# Tuning a minibinder against a fungal BolA-like protein

The target is a BolA-like protein from the Agaricomycetes fungi. Its binding site combines an exposed strand with a neighboring helical surface.

Target sequence: MPVSLEALDQALRNALPISHLEIVDQSSGCGESYGVLIVSEAFEGKMTLARHRMVNELLKDQIAQMHAFSQKTLTPKQYVAQQAKEAAPQAGVWILTTSH

Starting minibinder, 94 residues: GPSLEELLRAFIMAPPEEQYAAKARVLREFAPDAGPVVYGDFPEEPPEGMSDEEFIEYRAEEILYHFRVSGLPLDPEQTKRIARERLREVRRAQ

The two are predicted to dock like this:
């Protein structure tokens, strides 16, 4: 069963205090592959692996229905710092283009 | 065909924009019944305050974790050796 963008958005917002959220369906709307950029204060004090574990557990049922899932996890402070350096995330760092 | 070590090295050594595809290839070849390809962005260099050795350990743990989530357990010592090579290569290119 494909995972809707709206279901992912709701699952994340129900589970985390979110300052900013970007979700990209990398399967052209088929709901098979998603990349997310999650900005949340819940990531404060956590290193990258701990953040990824947290998100993977939160979305375990949704990820199981996907072909691919990628994530970038930032605190609000990190997001502000990233915005000051560049207007957009680097290509390929948090968005996947590979099908199946 | 290529061994698991060869494909794992190709994944770890690849530039960030190619790493997802390289991971998918590892899984396709060595865990064809694996679950979804799960990937998370990871820094290329140690953040301020982290030693190179701490970073190598941390990256190896991250790689082991994400492959385990996708259904392919890896050898910890082999993964750590390749992660060390990657950091060496990143520093040499700068």
């Amino acid at each position: 069963m494909p995972v809707s963008l709206e279901a992912l958005d709701q699952a994340l917002r129900n589970a985390l205090p979110i300052s900013h959220l970007e979700i990209v369906d990398q399967s052209s709307g088929c709901g098979e592959s998603y990349g997310v950029l999650i900005v949340s204060e819940a990531f404060e004090g956590k290193m990258t692996l701990a953040r990824h574990r947290m998100v993977n557990e939160l979305l375990k049922d949704q990820i199981a229905q996907m072909h691919a899932f990628s994530q970038k996890t930032l605190t609000p402070k990190q997001y502000v710092a990233q915005q000051a350096k560049e207007a957009a995330p680097q290509a390929g760092v948090w968005i996947l283009t590979t099908s199946h | 065909g290529p061994s698991l070590e060869e494909l794992l090295r190709a994944f770890i050594m690849a530039p960030p924009e190619e790493q997802y595809a390289a991971k998918a290839r590892v899984l396709r070849e060595f865990a064809p019944d694996a679950g979804p390809v799960v990937y998370g962005d990871f820094p290329e260099e140690p953040p301020e305050g982290m030693s190179d050795e701490e970073f190598i350990e941390y990256r190896a743990e991250e790689i082991l974790y994400h492959f385990r989530v996708s259904g392919l357990p890896l050898d910890p010592e082999q993964t750590k050796r390749i992660a060390r090579e990657r950091l060496r290569e990143v520093r040499r290119a700068q």

The binder's V37 and Y39 pair backbone to backbone with target H67, F69 and Q71, while its third helix rests against target M47, L49, H52 and R53. All structures and binding effects here are model predictions, not experimental findings.

Each candidate is built on and compared with the template, the best design so far.

## 1. H66D

Q: Binder H66, in the third helix, rests against target H52. Would H66D hurt the binder's grip?

A: No, predicted binding holds steady, and the template stays. D66 makes no lasting target contact, suggesting that the histidine's packing is dispensable.

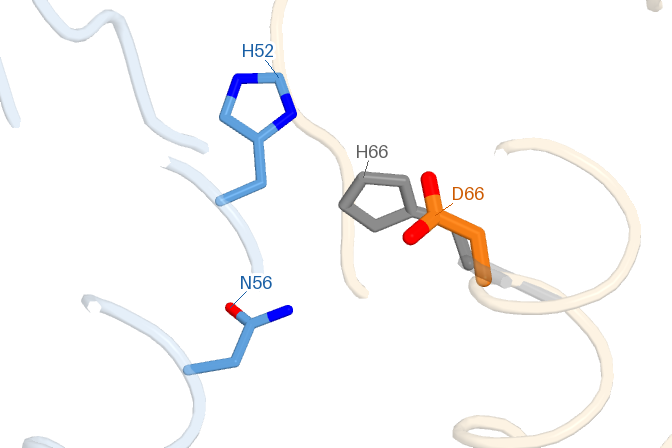
H66D near target H52 and N56, with the old side chain gray, the new one orange and target residues blue. Here and below, any dashes link polar atoms that lie close in one sampled model; the description keeps to bonds found in a majority of the models.

## 2. Y58F

Q: Binder Y58, also in the third helix, touches target M47 and L49 and hydrogen-bonds to the T48 and L49 backbone. What's the predicted effect of Y58F?

A: Neutral, so Y58 stays. F58 contacts all three residues, while binder E62 gains hydrogen bonds to target T48 and L49, and binder H66 to target H52. These may offset the missing hydroxyl.

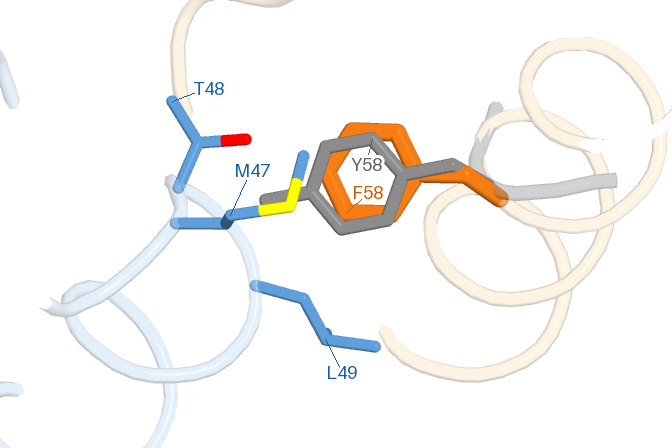
Y58F beside target M47, T48 and L49.

## 3. Y58I

Q: Y58I removes both the ring and the hydroxyl that meet target M47, T48 and L49. Does it improve affinity?

A: No, computed affinity is steady, and the template stands. I58 only grazes target M47, so the tyrosine's contacts apparently add little.

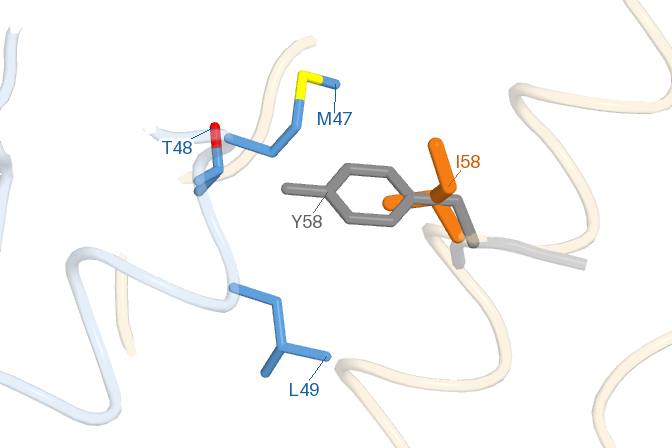
Y58I beside target M47, T48 and L49.

## 4. P36W and Y39T

Q: Binder loop residue P36 touches target I63 and H67, while Y39 pairs with the target strand and leans on its S70. Would ordering P36W with Y39T give me a better binder?

A: No, a worse one is predicted, and neither mutation is kept. No reliable bound arrangement emerges. Losing proline's rigidity or tyrosine's packing could unsettle the strand, but the effects cannot be separated.

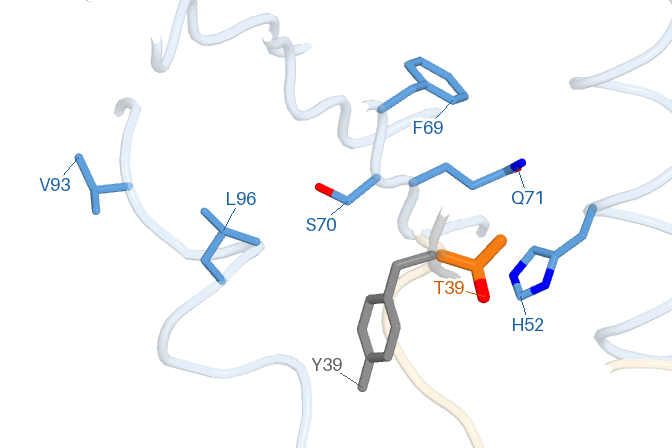
Y39T near target H52, F69, S70 and Q71.

## 5. D41E and Y65T

Q: Binder loop residue D41 bonds to the backbone of target Q71 and touches K72. Y65, in the binder's third helix, lies against target L49 and R53 and hydrogen-bonds to N56. Weaker or stronger with D41E and Y65T?

A: Weaker, by prediction, so the template stays. The binder's placement becomes uncertain. Threonine may be too short to replace tyrosine's contacts, though this pair alone cannot assign blame.

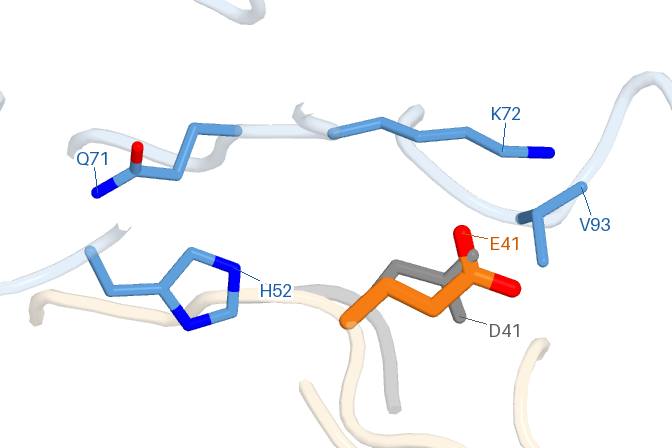
D41E near target H52, Q71 and K72.

## 6. D41E

Q: Binder D41 meets target Q71 and K72. How would D41E alone change engagement?

A: It strengthens modelled engagement and joins the template. E41 keeps those contacts, adding a salt bridge to target K72 and a backbone hydrogen bond to H52. Binder H66 also bonds to target N56. The extra methylene probably helps the carboxylate reach the lysine. This points to Y65T as the previous candidate's liability.

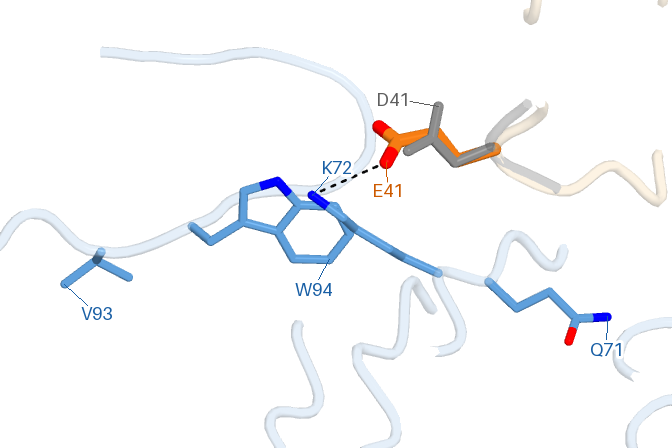
D41E near target Q71 and K72.

## 7. V38T and G40D

Q: On the binder's strand, V38 lightly brushes target N56, I63 and F69, and G40 just reaches target H52 and Q71. Would V38T with G40D hurt the grip?

A: Yes, predicted binding weakens sharply, and both are dropped. No dependable complex emerges. Burying new polar groups or crowding the glycine's space could be responsible.

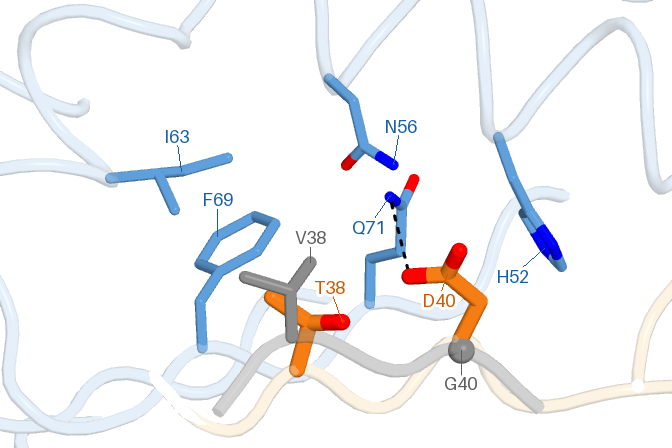
V38T and G40D among target H52, N56, I63, F69 and Q71.

## 8. Y20L

Q: Binder Y20, in the second helix, contacts target A68 in the current template. What's the expected effect of Y20L?

A: Positive, and L20 enters the template. Leucine only skims target Q26, so the contacts do not explain the gain.

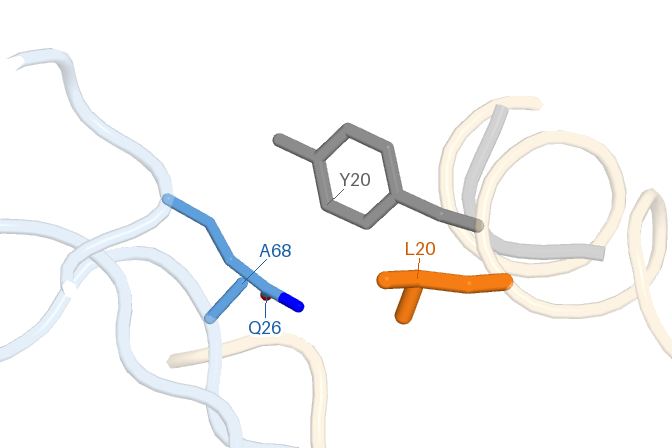
Y20L near target Q26 and A68.

## 9. Y58I

Q: Binder Y58 still touches target M47 and L49 and bonds to the T48 and L49 backbone. Does Y58I improve affinity in this template?

A: No, predicted affinity is about the same, so tyrosine remains. I58 contacts only target M47, again suggesting that the hydrogen bonds are optional.

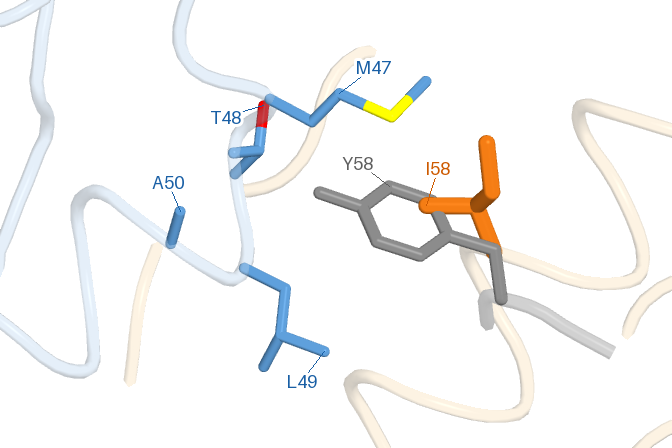
Y58I beside target M47, T48, L49 and A50.

## 10. H66Y

Q: Binder H66 now touches target H52 and hydrogen-bonds to N56. Would ordering H66Y give me a better binder?

A: Yes, a better one is predicted, and it becomes the template. Y66 both presses against target H52 and hydrogen-bonds to it, so the longer aromatic side chain may suit that histidine. Elsewhere, binder L20 gains target F69, while three contacts lapse: binder P36, Y39 and E41 with target H67, S70 and H52, respectively.

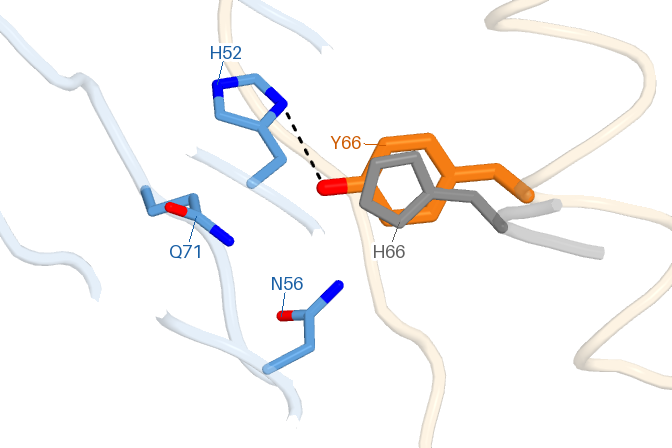
H66Y near target H52, N56 and Q71.

## 11. V38K

Q: Binder V38 makes only glancing contact with target N56, I63 and F69. Weaker or stronger with V38K?

A: Far weaker, as modelled, so valine stays. The binder cannot be placed with confidence. A long, charged lysine probably fits poorly beside the target's hydrophobic I63 and F69, whereas valine is compact and favors strands.

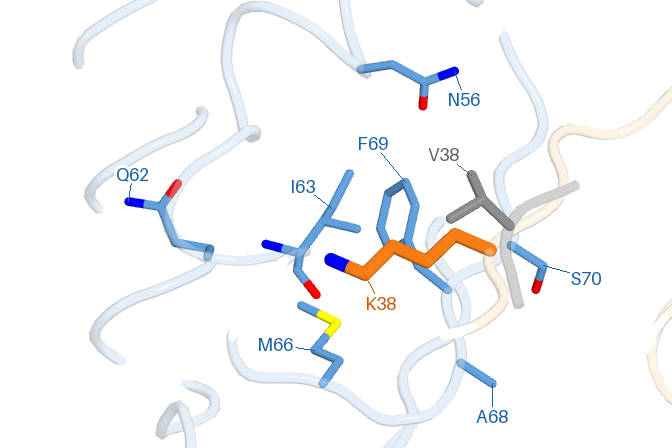
V38K, overlaid on the template's pose, near target N56, I63 and F69.

## 12. K23M and Y66Q

Q: Binder K23, in the second helix, has no persistent target contact, while Y66 packs and hydrogen-bonds with target H52. How would K23M with Y66Q change engagement?

A: The pair strengthens predicted engagement, and both carry forward. M23 stays off the target, and Q66 scarcely reaches target H52. The three contacts lost in candidate 10 return, while binder L20 and E61 lose target F69 and L49, respectively. The strand region may sit better, but neither mutation can be credited alone.

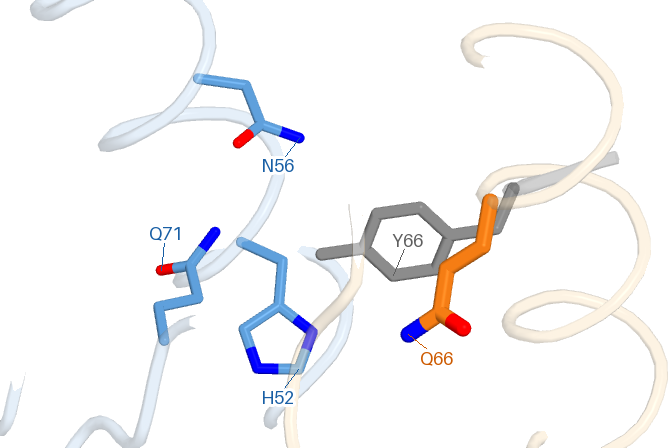
Y66Q near target H52, N56 and Q71.

## 13. L20F

Q: Binder L20 now rests on target S70. Would L20F hurt the grip?

A: No, binding is expected to hold steady, and leucine stays. F20 spreads across target Q26, A68, F69 and S70, but the broader contact brings no evident benefit.

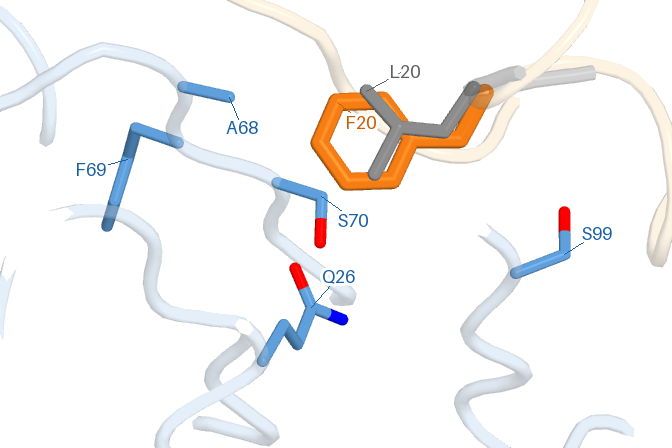
L20F near target Q26, A68, F69 and S70.

## 14. L20N and Y39S

Q: Binder L20 and Y39 both touch target S70, and Y39 pairs with target F69 and Q71. What's the computed effect of L20N with Y39S?

A: Strongly negative, so neither is kept. S39 preserves the backbone bonds but loses the packing, and N20 hardly meets target S70. Backbone pairing may need nonpolar cover from at least one of these side chains.

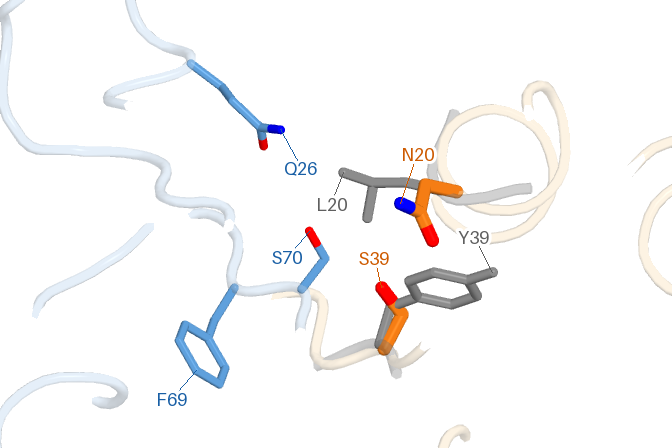
L20N and Y39S near target Q26, F69 and S70.

## 15. V38T and G40L

Q: Binder V38 grazes target N56, I63 and F69, as G40 does target H52 and Q71. Does V38T with G40L improve affinity?

A: No, predicted affinity drops steeply, and the template stands. The bound arrangement is again uncertain. Bulk at position 40 is a plausible cause, but V38T, shared with candidate 7, could also contribute.

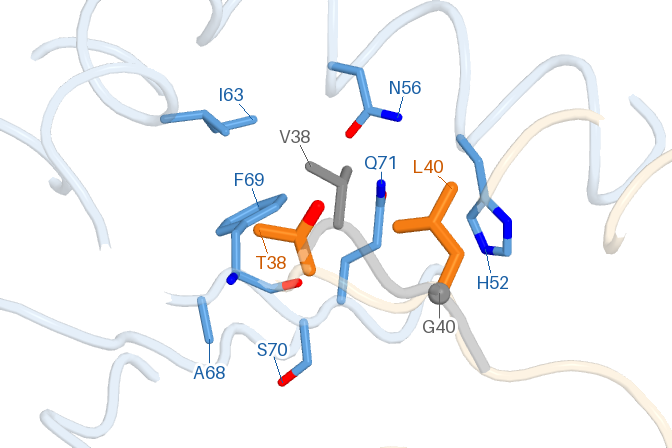
V38T and G40L, overlaid on the template's pose, near target H52, N56, I63, F69 and Q71.

## 16. G40S

Q: Binder G40, lacking a side chain, makes minimal contact with target H52 and Q71. Would ordering G40S give me a better binder?

A: No, the prediction is a worse binder, so glycine stays. S40 contacts both residues and hydrogen-bonds to target Q71. Binder E61 regains target L49, while binder L20 loses target S70. Even serine may crowd this spot enough to shift the interface.

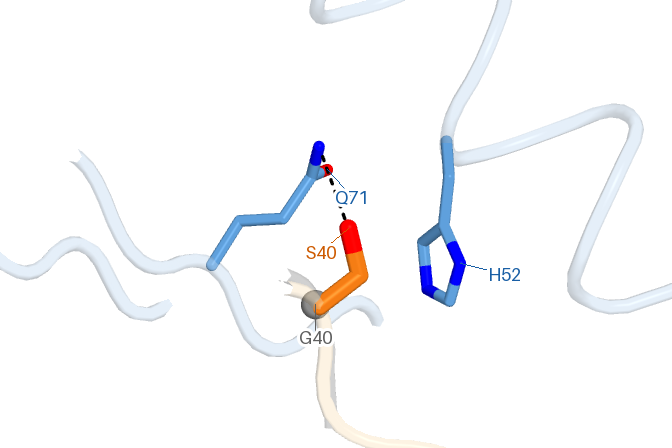
G40S beside target H52 and Q71.

## 17. G40H

Q: G40H puts a ring where the binder's glycine skims target H52 and Q71. Weaker or stronger?

A: Much weaker in the prediction, and the template is unchanged. H40 touches both and hydrogen-bonds to target H52 and N56, while binder E62 gains bonds to target T48 and L49. However, binder L20, E41 and F42 lose their respective contacts with target S70, H52 and T48. Accommodating the ring probably costs more than the new bonds repay.

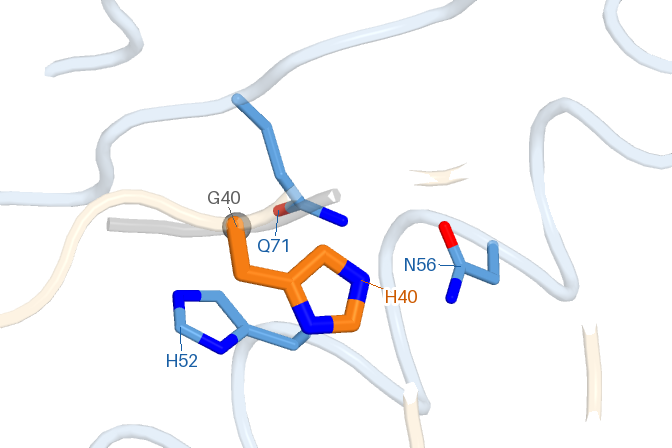
G40H beside target H52, N56 and Q71.

## What this target wants

The best design is candidate 12, carrying Y20L, K23M, D41E and H66Q relative to the start. It is predicted to bind far better, with a confidently modelled interface.

Final sequence: GPSLEELLRAFIMAPPEEQLAAMARVLREFAPDAGPVVYGEFPEEPPEGMSDEEFIEYRAEEILYQFRVSGLPLDPEQTKRIARERLREVRRAQ

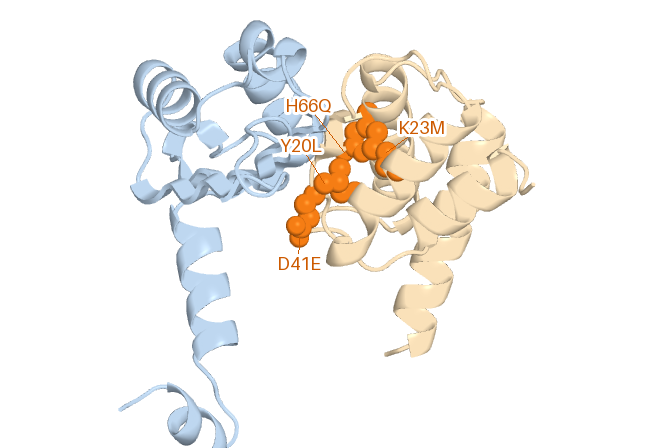
The final complex, with the target pale blue, the binder pale orange and side chains that differ from the start as orange spheres.

The predictions favor a binder whose V37, Y39 and E41 pair with the backbone of target H67, F69 and Q71. Along that stretch, they prefer compact, nonpolar valine at 38, glycine at 40, and glutamate at 41 to reach target K72. Binder P36 and Y39 are worth retaining, though the evidence comes only from double mutations.

Against the target's helical surface, the predictions favor tyrosine at binder position 65, spanning target L49, R53 and N56. Binder position 58 accepts tyrosine, phenylalanine or isoleucine, and position 20 does well with leucine or phenylalanine. At 66, tyrosine beats histidine, and glutamine together with M23 does better still.

The predictions argue against lysine at 38, any tested side chain at 40, and small polar residues at 20 and 39 together. Extra contacts alone are a poor guide: V38 and G40 hardly touch the target, yet replacing either can sharply reduce predicted binding.